Designing a minibinder against an integrase catalytic domain

The target is an integrase catalytic domain-containing protein from the Patescibacteria group, and the sequence used may be just one domain of it.

Target sequence: MALGYAKNNGKSLKKRRINQRPKIVEKRARIGDWEGDTIVGKEKMIHILTHTERKSGLLLADKLEKATAEITKQKTINRFNGVPKKKKQTITYDNGSTFASHRETEEKTGIIIYFANPYHSWERGTNENTNGLLRQFFPKKSSFATITQNEIEKAVRLINRRPRKRLNYLTPYEIFYAKDKCCTLE

Starting binder, 67 residues: MKFLDKVKFAGRTYDLYQTEKGKYKAKLEGEDEFPPELVAAAAAVLYLERNGKKDFSKEDIRKLFNN

Computed backbone of the complex, before any changes:
């Protein structure tokens, strides 16, 4: 059974649930499995969209000037255009309406999208840690209205280059690009 | 600690300091508390860029963190 609950408006009909996700994703053993989420500040409509790679902890982040399904889809498609096909296998989101255009995102990117069970946010522990780091720059009570994508990129670069104890003090950037010769400031 | 400058990031202004051992610390303008290390690292990068540093080596970035 592949169908989760969805609004019957003709566009968000089938959702793959997290229990249908391949076991290799759960192991965090390969590069290419992502967790998606948003963080919000003072303005309800302005979010920062995050995608965190499950093995490395590599963070990608995009400003959502208005947190609609259409804008989220476009930012996701554009962001993952820069990611090699072998490094974009799956994304797991929570069950928020912001991700209602997921089928078009799958079609345009080739990524398979899964949804976590409602009210079970603990199933996605990686996002909690990484979003916490991003919150150091963009606190919950602060305004997101004037934040630029360039400022988000500066924060993301530091987060991705911060050594992590669980990675034997390598960085998410180093783990994500381990096969590549380019490893810093690129 | 020595005060270096004020640094703006994401609509907020921070007072940037440097310790005798060369570590950077930042606090929100007008407050006494120092935020976590990531904010201090960001403020330091912006300060150094404004003062001419264009390239950050792996070692430069590691020096900004406590690890």
């Amino acid at each position: 059974m592949a169908l989760g609950y969805a609004k019957n408006n003709g566009k968000s009909l089938k959702k793959r649930r997290i229990n249908q996700r391949p076991k290799i994703v759960e192991k965090r053993a390969r590069i290419g499995d992502w967790e998606g989420d948003t963080i919000v500040g003072k303005e309800k409509m302005i979010h920062i969209l995050t995608h965190t790679e499950r093995k490395s902890g590599l963070l990608l982040a995009d400003k959502l000037e208005k947190a609609t399904a259409e804008i989220t889809k476009q930012k996701t498609i554009n962001r993952f255009n820069g990611v090699p096909k072998k490094k974009k296998q799956t994304i797991t989101y929570d069950n928020g309406s912001t991700f209602a255009s997921h089928r078009e995102t799958e079609e345009k990117t080739g990524i398979i999208i899964y949804f976590a069970n409602p009210y079970h946010s603990w199933e996605r522990g990686t996002n909690e840690n990484t979003n916490g780091l991003l919150r150091q720059f963009f606190p919950k009570k602060s305004s997101f209205a004037t934040i630029t994508q360039n400022e988000i990129e500066k924060a993301v670069r530091l987060i991705n280059r911060r050594p992590r104890k669980r990675l034997n003090y390598l960085t998410p950037y180093e783990i994500f690009y381990a096969k590549d010769k380019c490893c810093t400031l690129e | 600690m020595k005060f270096l400058d004020k640094v703006k990031f994401a609509g907020r202004t921070y007072d940037l300091y440097q310790t005798e051992k060369g570590k950077y610390k930042a606090k929100l303008e007008g407050e006494d508390e120092f935020p976590p290390e990531l904010v201090a690292a960001a403020a330091a990068v912006l300060y150094l860029e404004r003062n001419g540093k264009k390239d950050f080596s792996k070692e430069d970035i590691r020096k900004l963190f406590n690890n």

The site includes the target's helical residues Leu133, Gln136, Phe137, Glu151, Lys154, Leu158, Ile159, Arg161 and Glu174, with loop residues such as Phe138, Arg162 and Pro163. The binder meets it with two helices, two strands and their loops. All structures and binding effects here are computed, not measured. Each variant is compared with the parent sequence, the best design so far, and mutations always refer to the binder.

What does L38M/N67W do? It is predicted to be harmless, and the parent stays. In the binder's first helix, Met38 keeps most of leucine's contacts, losing the target's Arg162 but adding a backbone hydrogen bond to Gln136. The terminal Trp67 reaches the target's Tyr169, with no net benefit for the pair.

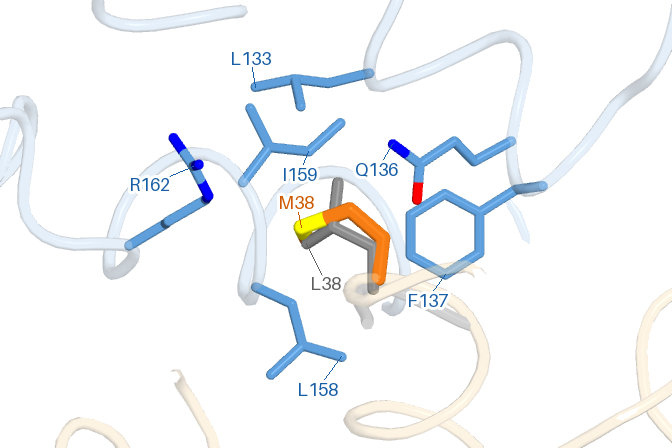
L38M beside target Leu133, Phe137 and Leu158, with the old side chain gray, the new one orange and target residues blue. Throughout, dashed lines are the polar contacts of just the one model drawn; the text counts only contacts that most of the models share.

How does L38A fare? It is favored by the calculation and becomes the parent. Alanine retains only the target's Gln136 and Phe137, giving up Leu133, Leu158, Ile159 and Arg162. Meanwhile, binder Val45 gains Leu158, and binder Lys58 gains Pro163 and Thr171. The smaller residue may let the helices settle differently, though the contacts do not establish why this helps.

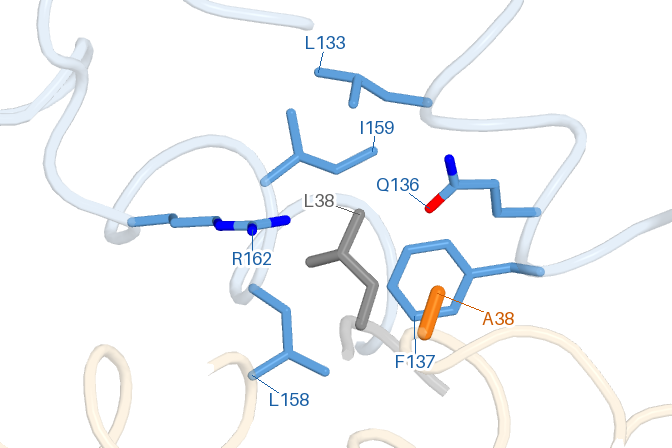
L38A with target Leu133, Gln136, Phe137 and Leu158.

What about A38T/A41F/K58M? Predicted binding is much weaker, with no reliable pose. Methionine cannot make the salt bridge from Lys58, in the second helix, to the target's Glu174, and phenylalanine adds bulk where Ala41 only grazed Leu158. These changes and the threonine cannot be judged separately.

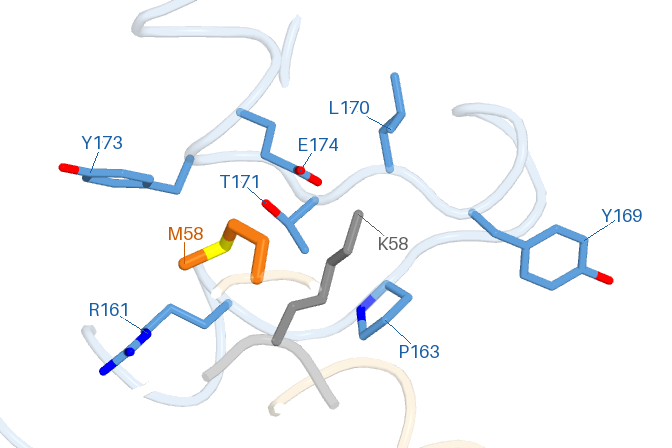
K58M near target Pro163, Thr171 and Glu174.

Does S57T matter? The predicted effect is neutral, and the parent is kept. Neither serine nor threonine at this binder loop position touches the target consistently.

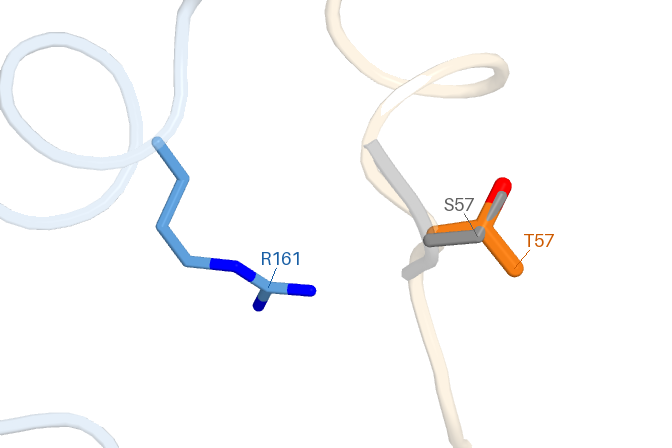
S57T with target Arg161.

What happens with K58W/F65D? The pair is strongly disfavored by the calculation, and no dependable pose emerges. It removes the salt bridge to the target's Glu174 and puts a carboxylate where binder Phe65 lay against Phe137, Leu158 and Arg162. Either change could be costly.

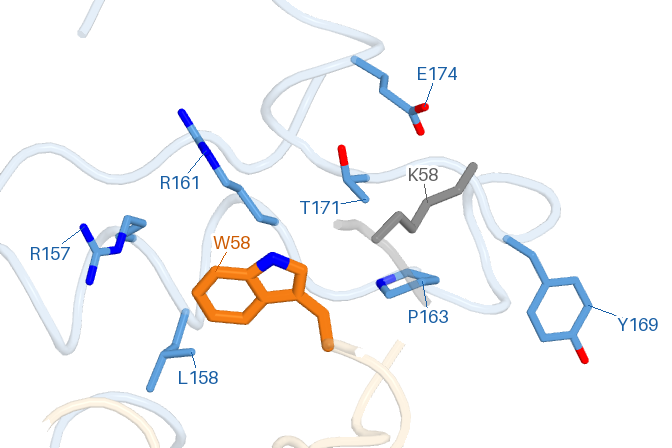
K58W laid onto the parent's pose, near target Arg161, Pro163 and Glu174.

And A38M/K58Y? This is a poorer predicted binder. Met38 reaches the target's Leu133, Leu158 and Ile159, while Tyr58 replaces the salt bridge with hydrogen bonds to Thr171 and Glu174. The pose shifts, and binder Val45, Ile61 and Phe65 each lose some packing, so the new contacts may come at the expense of the overall fit.

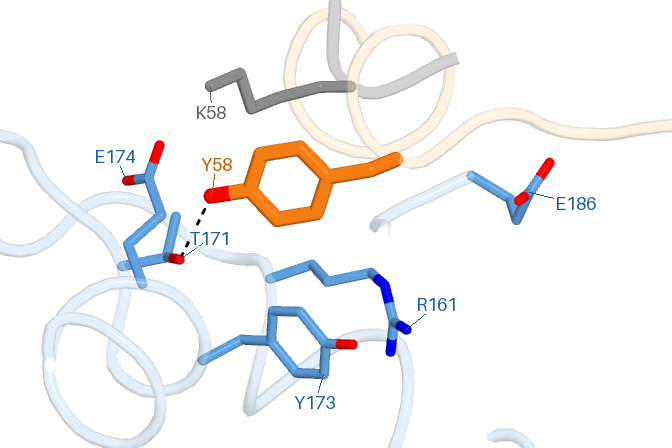
K58Y with target Thr171, Tyr173 and Glu174, the old binder laid onto the new pose.

How does A38M/N51K/I61K compare? It is predicted to be very harmful. Met38 again makes broad contact, and position 51 stays off the target. Ile61 had rested on the target's Leu158, Arg161 and Arg162, whereas Lys61 turns to Pro163 and Glu174, and binder Lys58 loses its packing there. Trading a hydrophobic contact for a competing charge is a plausible cause.

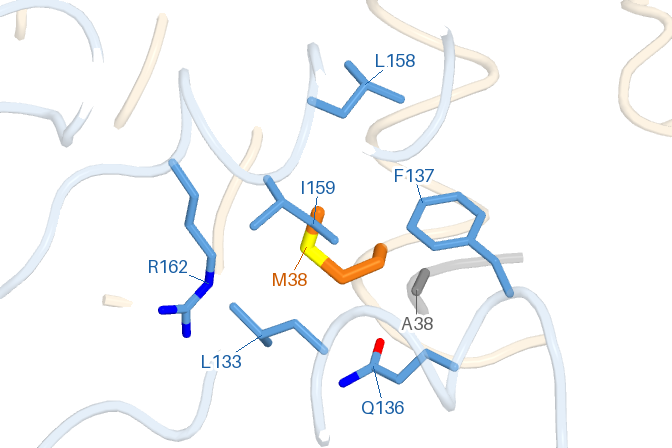
A38M with target Leu133, Phe137, Leu158 and Ile159.

What is the effect of A42D? Predicted binding is far weaker, and the binder finds no convincing pose. Ala42, in the first helix, sits against the target's Phe137. Aspartate there would probably have to shed water to lie on a nonpolar surface.

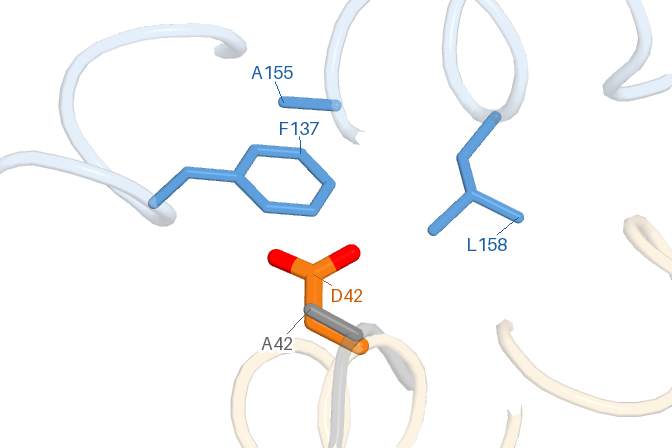
A42D laid onto the parent's pose, with target Phe137, Ala155 and Leu158.

Where does A10H/A38K/K58M lead? The predicted effect is strongly negative, again without a reliable pose. Histidine enlarges a loop residue that fitted against the target's Phe138, lysine brings charge beside Phe137, and methionine removes the Glu174 salt bridge. Every replacement of Lys58 so far has fared badly, but always alongside other mutations.

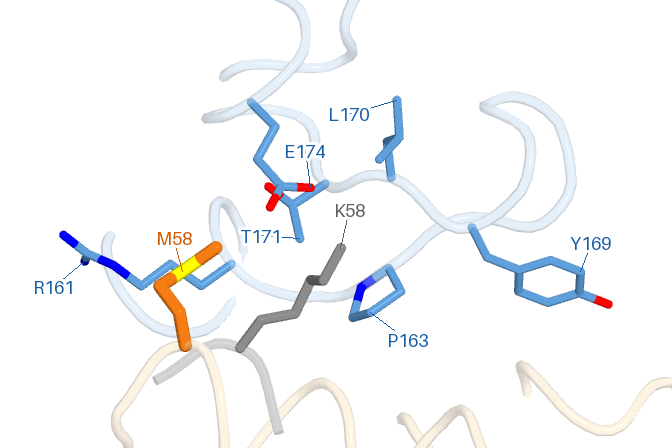
K58M with target Pro163, Tyr169 and Glu174.

What comes of A42T/L46N/F65Y? It is a much poorer predicted binder. Thr42 still touches the target's Phe137, Asn46 exchanges packing on Lys154 for a hydrogen bond, and Tyr65 keeps Arg162 but loses Phe137 and Leu158. All three add polarity, which likely suits this hydrophobic patch poorly.

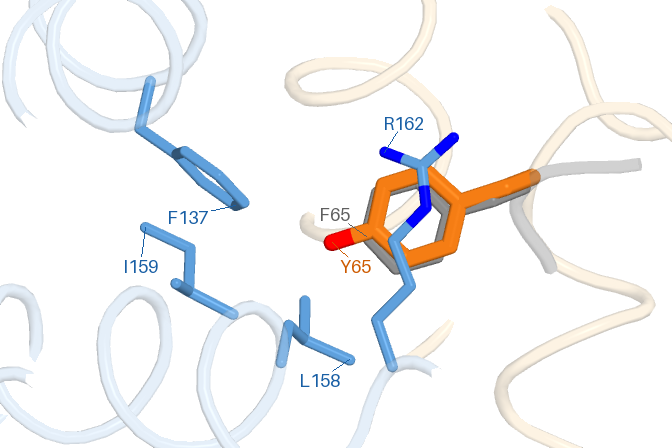
F65Y with target Phe137, Leu158 and Arg162.

How about F9Q/A38R/V45S? The calculation heavily disfavors it. Binder Phe9, on the first strand, had packed against the target's Phe137, Phe138 and Glu151, which glutamine merely brushes. Arg38 and Ser45 also make little contact, and the pose moves. The combined loss of nonpolar packing is the likely explanation.

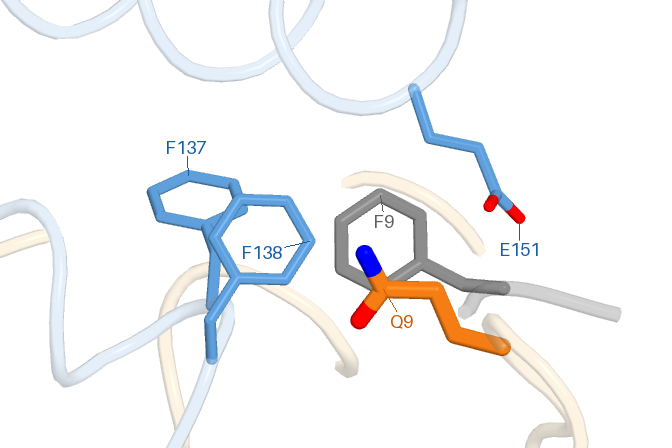
F9Q with target Phe137, Phe138 and Glu151.

What does P35Q/A38M/S57T do? Predicted binding is stronger, and this becomes the parent. Met38 extends to the target's Leu133, Leu158 and Ile159 and forms a backbone hydrogen bond to Gln136. Binder Arg62 gains a hydrogen bond to the Tyr169 backbone and a salt bridge to Glu174. Gln35 and Thr57 make no lasting contact, so methionine is the obvious candidate, but the loop mutations could contribute indirectly.

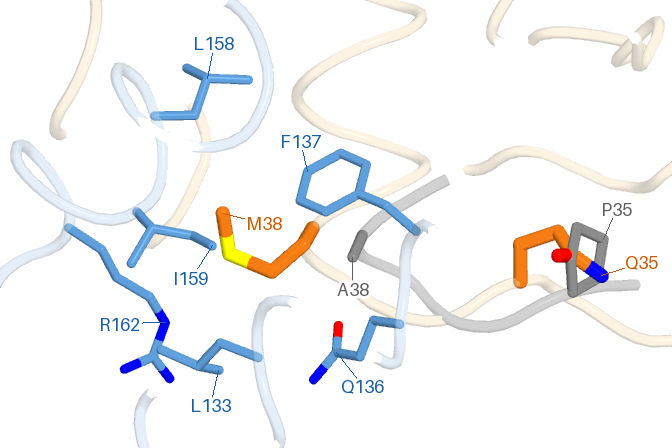
A38M and P35Q, with target Leu133, Gln136, Phe137 and Leu158.

How does A41Y fare? It is predicted to be very harmful. Like alanine, tyrosine at this first-helix position hardly reaches the target's Leu158. Nearby, binder Glu37 loses its salt bridge to Arg162 and Val39 loses Phe137, while other contacts form. The ring may disturb the helix's seating, but the contacts do not account for so large a drop.

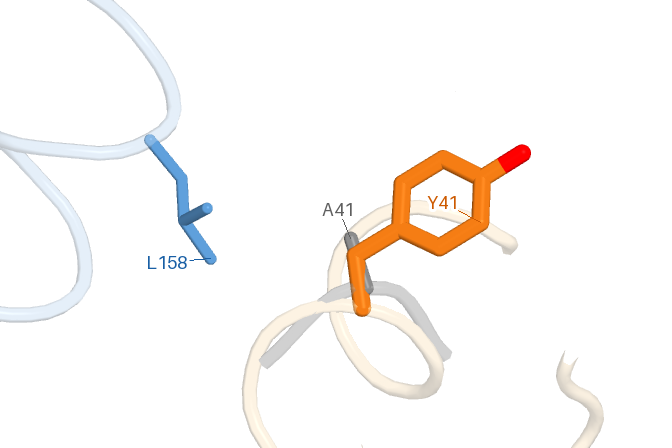
A41Y with target Leu158.

Does R12N change anything? It is predicted to be harmless, and the parent remains. Arg12, on the binder's second strand, hydrogen-bonded to the backbone of the target's Phe137. Asparagine makes no stable contact, which suggests that this bond is dispensable.

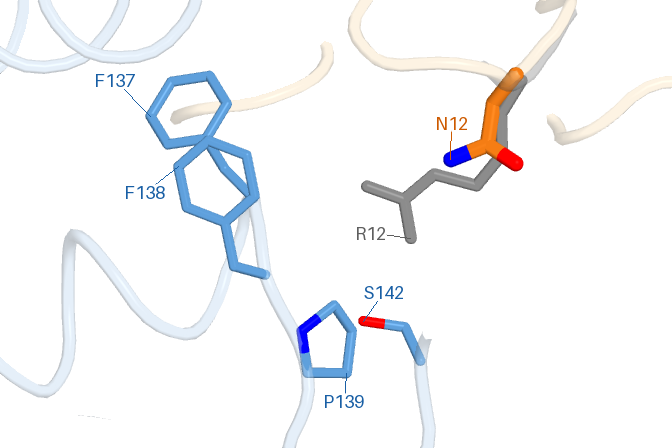
R12N with target Phe137, Phe138 and Pro139.

And E37Q? The predicted effect is negative. Glutamine is similar in size but uncharged, so the first helix loses its salt bridge to the target's Arg162. Binder Met38 also loses its hydrogen bond to Gln136. A negative charge seems useful beside this arginine.

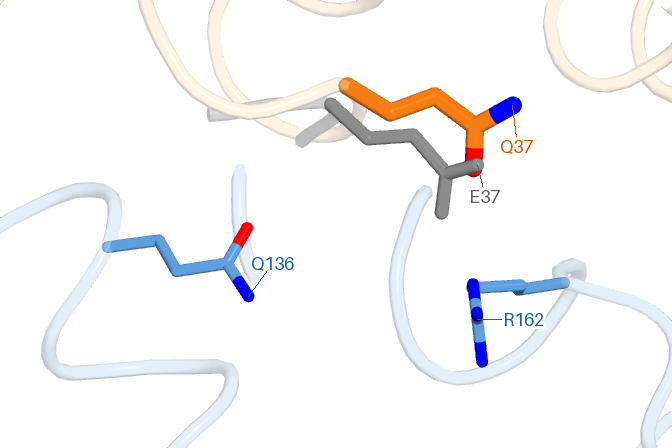
E37Q with target Gln136 and Arg162.

What follows from F9L/E37D/R62K? Predicted binding is much weaker. Each substitution looks conservative, yet none holds contact with the target. Leu9 loses Phe137, Glu151 and Lys154, Asp37 loses Arg162, and Lys62 loses Pro163, Tyr169 and Glu174. Reach and shape appear to matter as well as chemical class, though the blame cannot be divided.

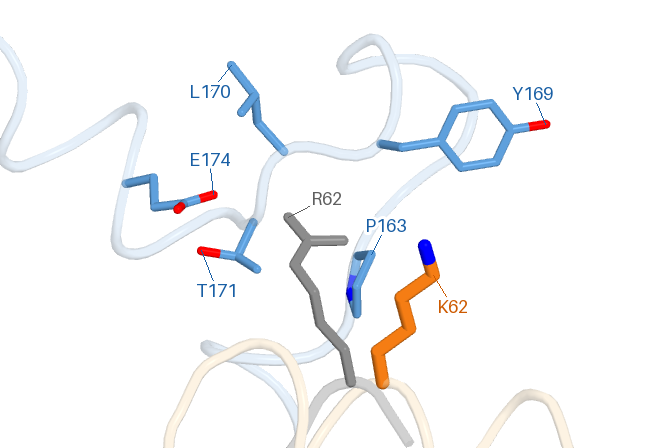
R62K with target Pro163, Tyr169 and Glu174.

How does A42L/V45I compare? It is a better predicted binder and becomes the parent. Leu42 keeps the target's Phe137 and adds Lys154 and Leu158, while Ile45 packs against Leu158, which valine only skimmed in the parent. Together they probably fill the hydrophobic patch more fully, enough to outweigh losing binder Glu37's salt bridge and Met38's hydrogen bond.

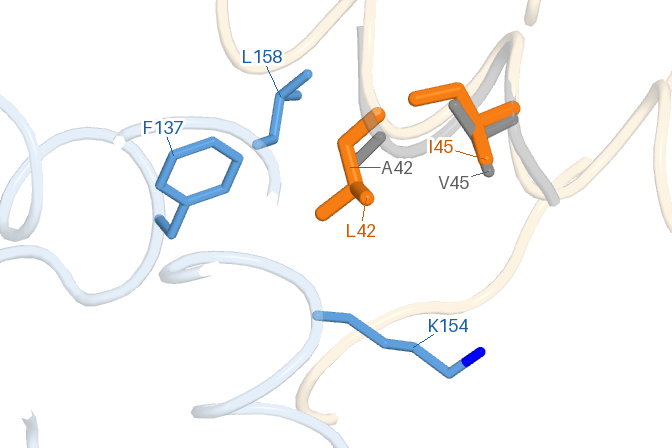
A42L and V45I with target Phe137, Lys154 and Leu158.

What about F9I/L42E? It is strongly disfavored by the calculation. Ile9 only grazes the target's Phe137, and Glu42 keeps Phe137 but loses Lys154 and Leu158. The mutations are not separated here, but the result agrees with the earlier cost of an acid at position 42.

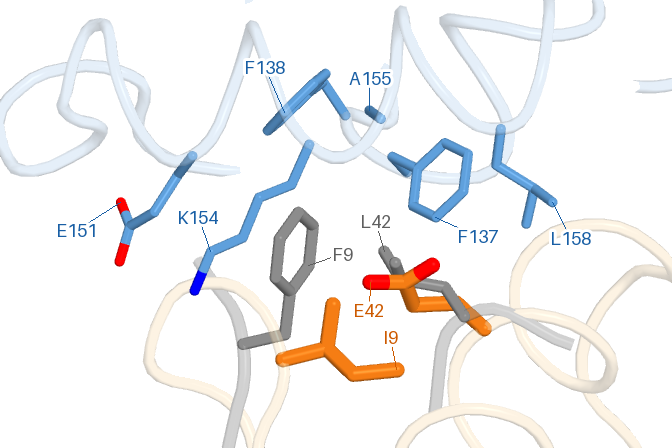
L42E and F9I with target Phe137, Phe138, Lys154 and Leu158.

The best design overall carries P35Q/L38M/A42L/V45I/S57T relative to the start. It is a far better predicted binder, with a confidently modelled interface.

Final sequence: MKFLDKVKFAGRTYDLYQTEKGKYKAKLEGEDEFQPEMVAALAAILYLERNGKKDFTKEDIRKLFNN

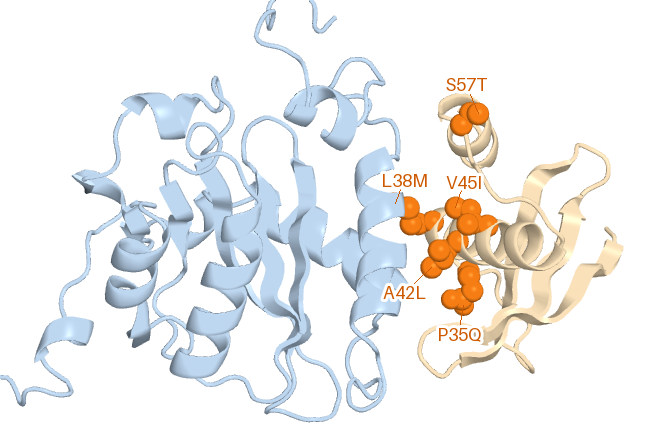
The final complex, with the target pale blue, the binder pale orange and side chains that differ from the start as orange spheres.

So what does this target want from a binder? The predictions favor nonpolar cover over its Phe137 and Leu158, supplied by binder Met38, Leu42, Ile45 and Phe65, with Phe9 against Phe137 and Phe138. Position 38 is flexible, since alanine also does well, whereas every variant replacing Phe9 or Phe65 does badly, though always with other mutations. Binder Leu46 and Ile61 add packing on the target's Lys154 and Arg161.

Around this core, the predictions favor complementary charges: binder Lys58 and Arg62 toward the target's Glu174, and Glu49, never varied, toward Lys154. Glutamate is preferred to glutamine at binder position 37, although its salt bridge is absent from the final model. Positions 12 and 57 tolerate the changes tried. The calculations argue against an acid at position 42, an aromatic ring at 41, and polar replacements across the hydrophobic face.